# Designing an antibody Fv against a DUF1801 protein

The target is a DUF1801 domain-containing protein from the FCB group: MAAIHREGEAYYLGGVVGVPDLCWRREADRWVSAPAALPSGAQKVTVQELPDDLREELLAFVARAQAMGSGRLDSGN

The starting antibody Fv is: VH: QVQLVQSGAEVKKPGSSVKVSCKASGYIVSRRMSHWVRQAPGQGLEWIGWILISSGVAEYNEKFKGKATITADESTNTAYMELSSLRSEDTAVYYCARFEYSTGRAYWGQGTLVTVSS VL: DIQMTQSPSTLSASVGDRVTITCRSSQSLDDFFGFGYLEWYQQKPGKAPKLLIYKTSSLASGVPARFSGSGSGTEFTLTISSLQPDDFATYYCFQTHGTTYTFGQGTKVEVK

Structure prediction before any mutation:
């Protein structure tokens, strides 16, 4: 099942079909993602608990990944 | 003060296209989505799509895929919506909007009337 | 796209009445794998929509306390505890749960 966890200032997205497990961190004026395993002790959070700009970044990322999954997959970018 | 200012009203013939602009001013963060919504006369609100201005990634209600194209210019914090192959049923007021989900705020442009008549 | 269906489509009411509007979604809005909220908007002719309720039940700033929202899963309600003259308007639910958003078709609250 898809879930978001928080540890400190980092957010961990996991369990989204066709989307790799990622950590999102704020760097300067934007959110940046990288592959990451969920740390023990990270707390599950709801979408309602996300910063609004992160929520929108995640939405765009998921929409793009789902569009790639519905057509030819370009996983080598 | 946050404002969304849209381009002016348009009168178009069937089969033509129209491009509506929406410029944000004030304290709106440029790394946010701009949304487009329409309302035909006497009808309800229809959500058309969004664009994340910083990345240019856009998504659409299925009804408007192939009809609407949403683009952005991050340097001017402006979103655009183009409607192609206009028909009379595309006559509507078109709004741009931005949402603050966690604090319960919504910013709407003043609306742009697009009239399609022969 | 998630479909949102409001009922009733039109509601005739008098000042002082308790008004309840229902919105049903074509899929559950309860869990994380969605990326959205359920909101309620009020709209009067010639004006942009005004946000009333966000996060299903939170009252937007400046909105009178007679408005309340509730619900979960696929069924949500907007309630006006005692209808006032300013409340004759059209009301829309709005889901921001998925990657695409959807308004309900609207409920017009009009004078009986």
């Amino acid at each position: 099942m898809a879930a978001i966890h928080r540890e400190g200032e980092a957010y961990y997205l996991g369990g989204v079909v066709g989307v790799p497990d990622l950590c999102w961190r704020r760097e300067a004026d934007r959110w940046v993602s990288a592959p990451a395993a969920l740390p023990s002790g990270a707390q599950k959070v709801t979408v309602q608990e996300l910063p609004d700009d992160l929520r929108e970044e995640l939405l765009a990322f998921v929409a793009r990944a789902q569009a790639m999954g519905s057509g030819r997959l370009d996983s080598g970018n | 003060q946050v404002q969304l200012v849209q381009s002016g009203a348009e009168v178009k013939k069937p089969g033509s296209s129209v491009k509506v602009s929406c410029k944000a001013s004030g304290y709106i963060v440029s790394r946010r989505m701009s949304h487009w919504v329409r309302q035909a006369p006497g009808q309800g609100l229809e959500w058309i799509g969004w664009i994340l201005i910083s990345s240019g990634v856009a998504e659409y209600n299925e009804k408007f895929k192939g009809k609407a194209t949403i683009t952005a210019d991050e340097s001017t914090n402006t979103a655009y919506m183009e409607l192609s192959s206009l028909r009379s049923e595309d006559t509507a007021v078109y709004y741009c909007a931005r949402f603050e989900y966690s604090t319960g705020r919504a910013y709407w442009g003043q609306g742009t009337l697009v009239t399609v008549s022969s | 796209d998630i479909q949102m269906t409001q009922s009733p489509s039109t509601l005739s009411a008098s000042v002082g009445d308790r008004v309840t509007i229902t919105c049903r979604s074509s899929q559950s809005l309860d869990d994380f794998f969605g990326f959205g909220y359920l909101e309620w908007y009020q709209q009067k002719p010639g004006k942009a929509p005004k946000l009333l309720i966000y996060k299903t039940s939170s009252l937007a700033s400046g909105v009178p306390a007679r408005f309340s929202g509730s619900g979960s899963g696929t069924e949500f309600t907007l309630t006006i505890s005692s209808l006032q003259p300013d409340d004759f308007a059209t009301y829309y639910c709005f889901q921001t749960h998925g990657t695409t958003y959807t308004f309900g078709q609207g409920t017009k609250v009009e004078v009986k």

Numbering runs sequentially along each chain. Binder residues are always marked heavy or light, and unmarked residues belong to the target. All structures and binding effects here are computational predictions, not experimental measurements.

The site centres on a target helix, with charged D52, D53, R55, E56 and E57 followed by nonpolar L59, A60, V62 and A63. The heavy chain meets the acidic residues and reaches D29, while both chains cover the nonpolar stretch. The light chain also touches R55, Q48 and a patch formed by A2, A3, I4 and L13. The starting design is our first lead.

## Round 1

Heavy R32 forms a salt bridge with E56, heavy E100 grazes D52, and the backbone of light F35 hydrogen-bonds to R55. Should we expect R to G at heavy position 32, E to V at heavy 100 and F to Y at light 35 to leave binding intact, or change it?

Result: Change it, much for the worse, in the prediction. No reliable pose emerges. Losing the salt bridge may matter, but the mutations cannot be judged separately.

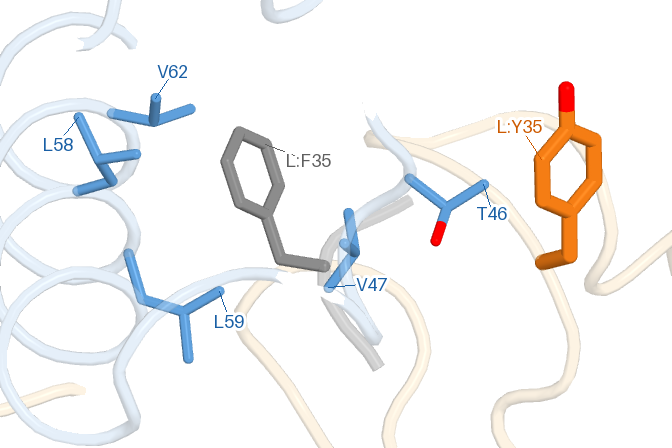
F to Y at light 35, overlaid on the earlier pose near V47, L58 and L59, with the old side chain gray, the new orange and the target blue. Each close-up shows one of several predicted models, with close polar atoms joined by dashes; the text goes by what most predictions agree on, which may be fewer bonds.

## Round 2

Heavy R32 pairs with E56, light Y37 contacts Q48 and R55, and light K55 rests against Q48. Any binding benefit from R to K at heavy position 32, Y to R at light 37 and K to S at light 55?

Result: None. Together they are a large predicted liability. The binder cannot be placed with confidence, so no contacts reveal the cause.

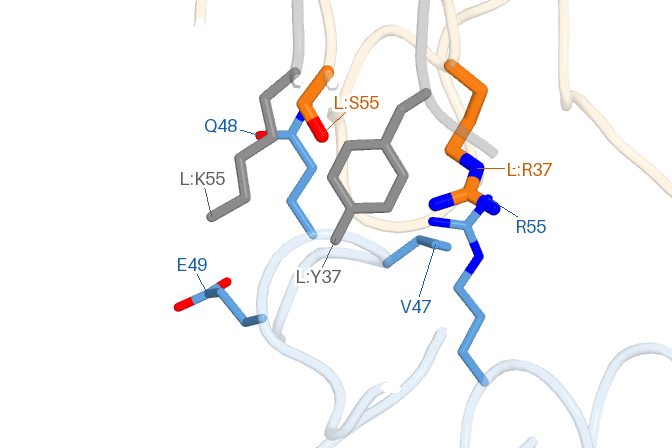
Y to R at light 37 and K to S at light 55, overlaid on the earlier pose near Q48 and R55.

## Round 3

Light F32, in CDR-L1, covers A2, A3, I4 and L13. Could you say whether F to W at this position is favourable?

Result: Neutral, as modelled. The tryptophan lies against V62, while light F33 takes over I4 and L13, probably compensating. The current lead stays.

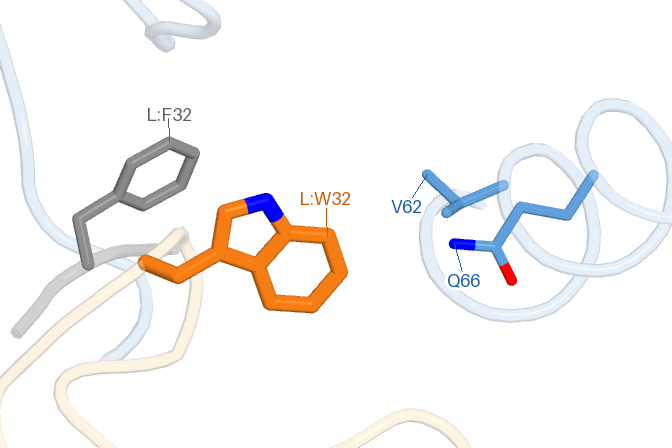
F to W at light 32, shown in the new pose with V62 and Q66.

## Round 4

Light G36 only brushes V47 and R55. If G to N at light position 36 were made, would binding suffer?

Result: No, it is predicted to hold steady. The asparagine's backbone hydrogen-bonds to Q48 and light Y37 gains V47, yet these contacts bring no clear advantage. The mutation is not kept.

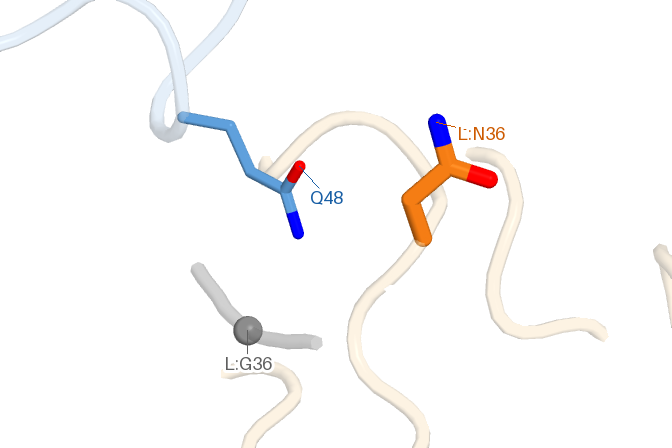
G to N at light 36, shown in the new pose with Q48.

## Round 5

In CDR-L3, light T96 hydrogen-bonds to R55, light G98 grazes L59, and light T99 touches A63. Imagine T to N at light position 96, G to K at light 98 and T to F at light 99. How would affinity compare?

Result: Lower predicted affinity than the current lead. Light K98 pairs with D74 and light F99 covers L59, V62 and A63, but light N96 lets go of R55. That loss may outweigh the gains.

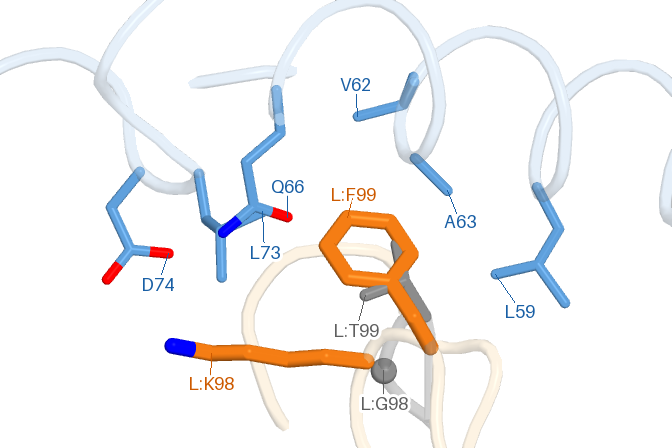
T to F at light 99 and G to K at light 98, with L59, V62, A63 and D74.

## Round 6

Light G98 has no side chain and scarcely reaches L59. Verdict on G to W at this position?

Result: Neutral in the prediction. The tryptophan settles against L58, L59 and V62, while light T99 loses A63, possibly offsetting the gain. Glycine stays.

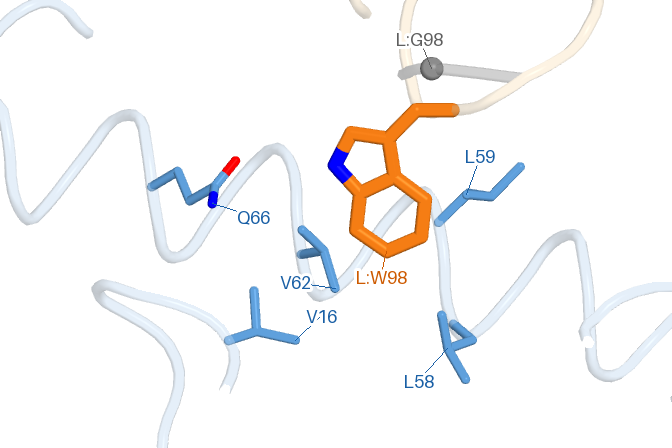
G to W at light 98, with L58, L59 and V62.

## Round 7

Heavy Y101, in CDR-H3, lies against D52, R55 and E56, hydrogen-bonding to E56 and, through its backbone, to D52. Should we expect Y to M at this position to leave binding intact?

Result: Yes, predicted binding stays intact. Methionine retains the backbone bond and the R55 contact, suggesting that the tyrosine's bond to E56 is dispensable. The current lead stands.

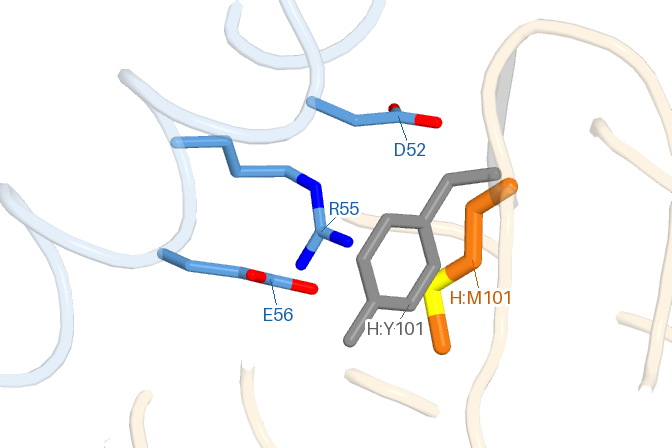
Y to M at heavy 101, with D52, R55 and E56.

## Round 8

Light D31 makes no lasting contact with the target. Any binding benefit from D to I at this position?

Result: No predicted benefit, no harm. Isoleucine merely skims T46 and V47, probably too peripheral to help, and light F32 loses A2. Aspartate stays.

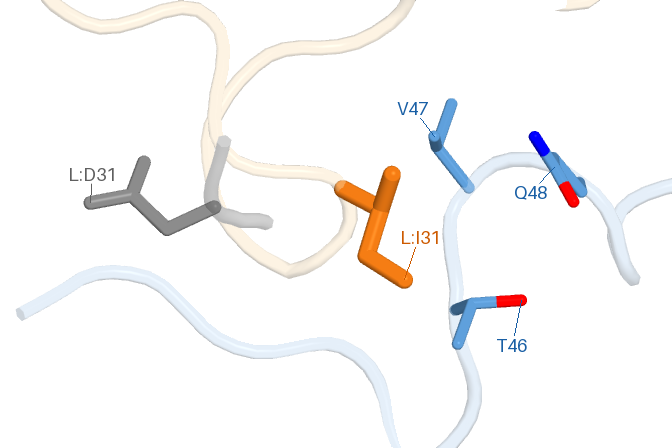
D to I at light 31, shown in the new pose with T46, V47 and Q48.

## Round 9

Light F33 grazes A2, light T96 bonds to R55, and light T99 touches A63. Would you call F to L at light position 33, T to Q at light 96 and T to L at light 99 a favourable combination?

Result: Yes, favourable as modelled, and it becomes the current lead. Light L33 nestles against A2, I4 and L13, light Q96 keeps a hydrogen bond to R55, and light L99 spans L59, V62 and A63. Broader nonpolar contact with R55 still held is a plausible reason, though no single mutation can claim the credit.

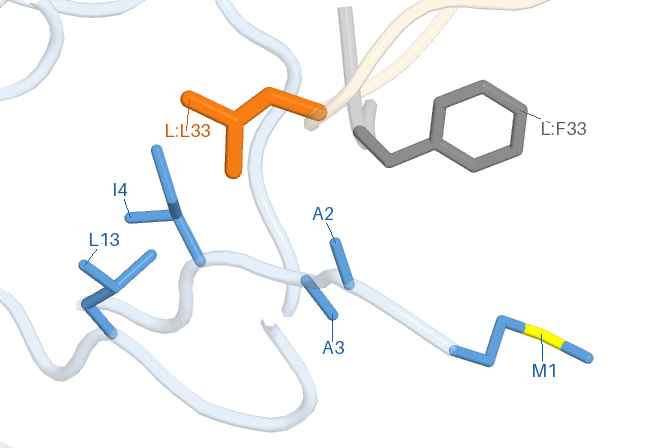
F to L at light 33, with A2, I4 and L13.

## Round 10

Light L33 now sits on A2, I4 and L13. If L to R at this position were made, would binding suffer?

Result: Yes, predicted binding suffers. Arginine leaves the patch for T46 and the backbone of K44, and light Q96 loses its bond to R55. A charged side chain probably suits the nonpolar patch poorly.

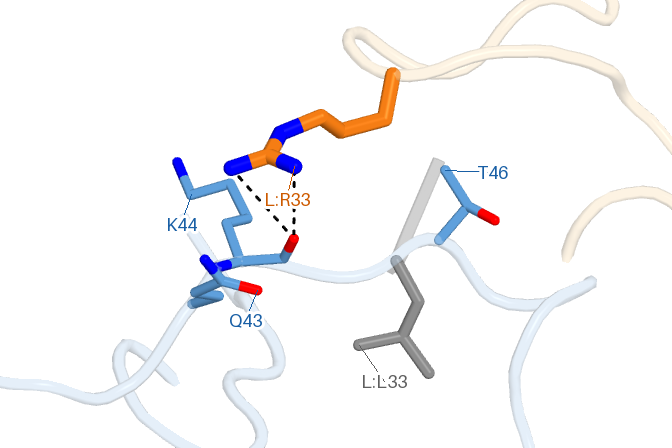
L to R at light 33, shown in the new pose with Q43, K44 and T46.

## Round 11

Heavy L52 contacts E56, E57 and A60, heavy S55 brushes A60 and R64, and light L99 covers L59, V62 and A63. Imagine L to I at heavy position 52, S to W at heavy 55 and L to R at light 99. How would affinity compare?

Result: Far lower predicted affinity, with no dependable pose. Added bulk or charge against the helix could be responsible, but the cause is not isolated.

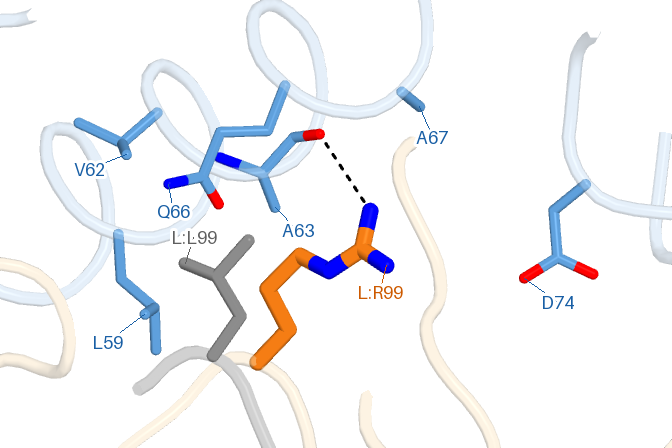
L to R at light 99, with L59, V62 and A63.

## Round 12

Heavy R32 pairs with E56, heavy V57 touches A60 and R64, and heavy Y101 engages D52, R55 and E56. Verdict on R to A at heavy position 32, V to L at heavy 57 and Y to R at heavy 101?

Result: Strongly detrimental in the prediction, leaving the pose uncertain. As in round 1, removing the arginine that meets E56 is one suspect.

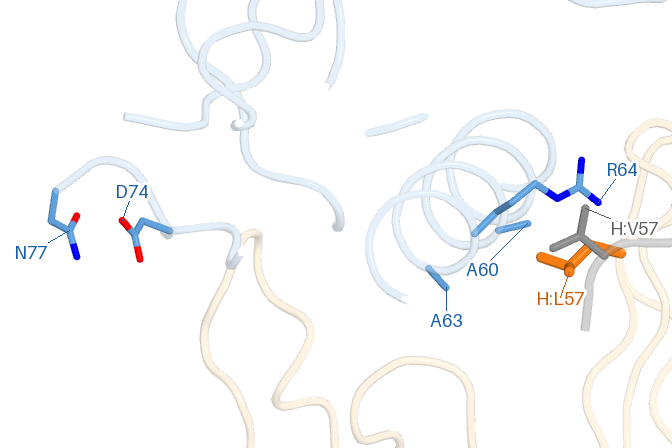
V to L at heavy 57, with A60, A63 and R64.

## Round 13

In the current lead, light G36 has no stable target contact. Should we expect G to N at light position 36 to leave binding intact, or change it?

Result: Change it, for the better, as modelled, and this becomes the current lead. The asparagine's backbone hydrogen-bonds to Q48, and light F32 regains A2. The same bond brought no advantage in round 4, so the benefit seems to depend on the round 9 mutations.

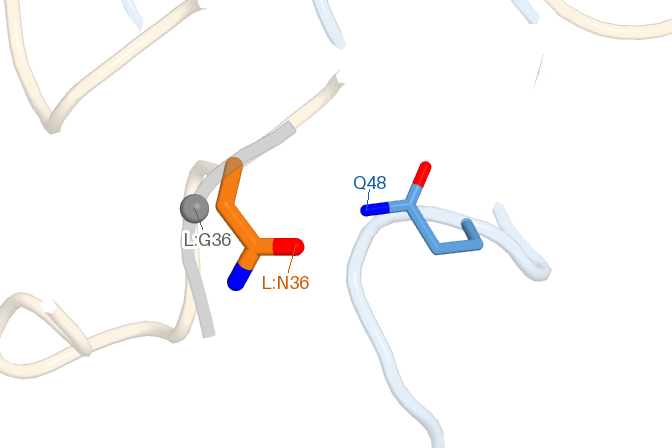
G to N at light 36, with Q48.

## Round 14

Heavy S102 hydrogen-bonds to D52 through both backbone and side chain. Any binding benefit from S to D at this position?

Result: None. It is a severe predicted liability, and no convincing pose remains. Aspartate replaces a hydrogen-bond donor with a negative charge, which probably repels D52.

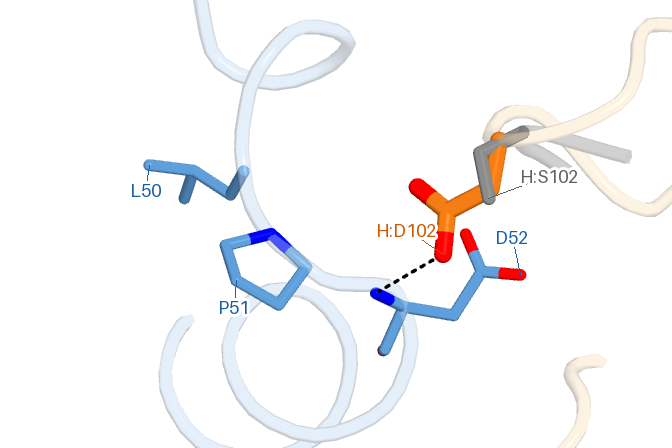
S to D at heavy 102, with L50, P51 and D52.

## Round 15

Heavy E100 grazes D52, while heavy Y101 and heavy S102 both bond to it. Could you say whether E to D at heavy position 100, Y to N at heavy 101 and S to D at heavy 102 are favourable together?

Result: No, they are predicted to be highly unfavourable. The binder shifts, and none of these positions holds a steady contact. Round 14 suggests that heavy D102 alone could account for the decline.

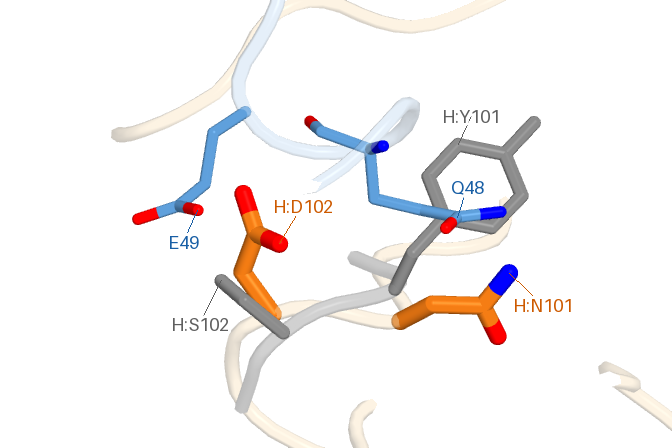
Y to N at heavy 101 and S to D at heavy 102, shown in the new pose with Q48 and E49.

## Round 16

Heavy R32 lies across D52, D53 and E56, forming a salt bridge with the last. If R to K at heavy position 32 were made alone, would binding suffer?

Result: Yes, predicted binding suffers greatly. Lysine makes only a backbone hydrogen bond to E56, and heavy R31 loses its salt bridge with D29. Positive charge alone appears insufficient here; arginine's reach and broad guanidinium group probably matter.

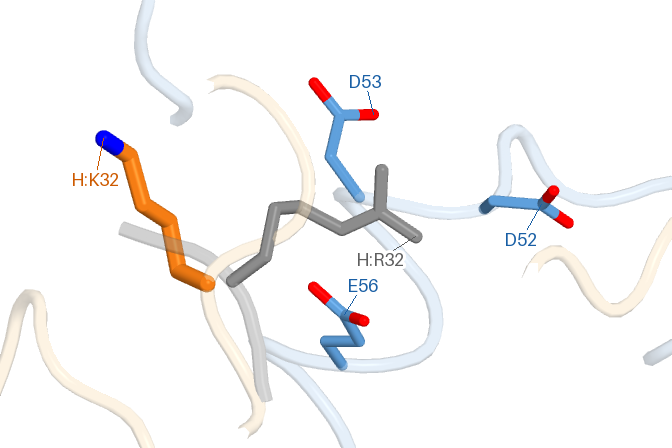
R to K at heavy 32, with D52, D53 and E56.

## What this target wants

The best design comes from round 13 and is predicted to bind better than the start, with a confidently modelled interface. Its mutations are all in the light chain: F to L at position 33, G to N at 36, T to Q at 96 and T to L at 99.

Its sequence is: VH: QVQLVQSGAEVKKPGSSVKVSCKASGYIVSRRMSHWVRQAPGQGLEWIGWILISSGVAEYNEKFKGKATITADESTNTAYMELSSLRSEDTAVYYCARFEYSTGRAYWGQGTLVTVSS VL: DIQMTQSPSTLSASVGDRVTITCRSSQSLDDFLGFNYLEWYQQKPGKAPKLLIYKTSSLASGVPARFSGSGSGTEFTLTISSLQPDDFATYYCFQQHGLTYTFGQGTKVEVK

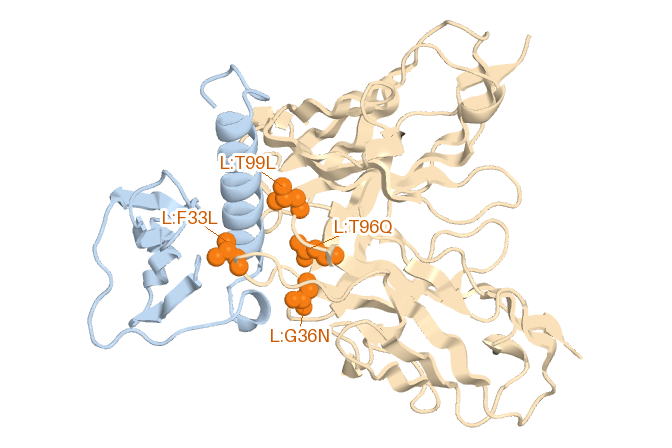
The final complex, with the target pale blue, the binder pale orange and the side chains that differ from the start as orange spheres.

At the acidic end of the helix, the predictions favour arginine at heavy 32 to pair with E56 and serine at heavy 102 to hydrogen-bond with D52. Heavy 101 accepts tyrosine or methionine, both of which keep the backbone bond to D52. Heavy M33 and heavy W50 also cover the helix, though neither is varied here.

In the light chain, the predictions favour a combination: leucine at 33 for A2, I4 and L13, leucine at 99 for L59 and A63, and glutamine at 96 for R55. In that setting, asparagine at light 36 helps, with a backbone bond to Q48.

Tryptophan at light 32 or 98 brings no predicted gain. The changes to avoid, on these predictions, are arginine at light 33, an acidic side chain at heavy 102, and replacing heavy R32, even with lysine.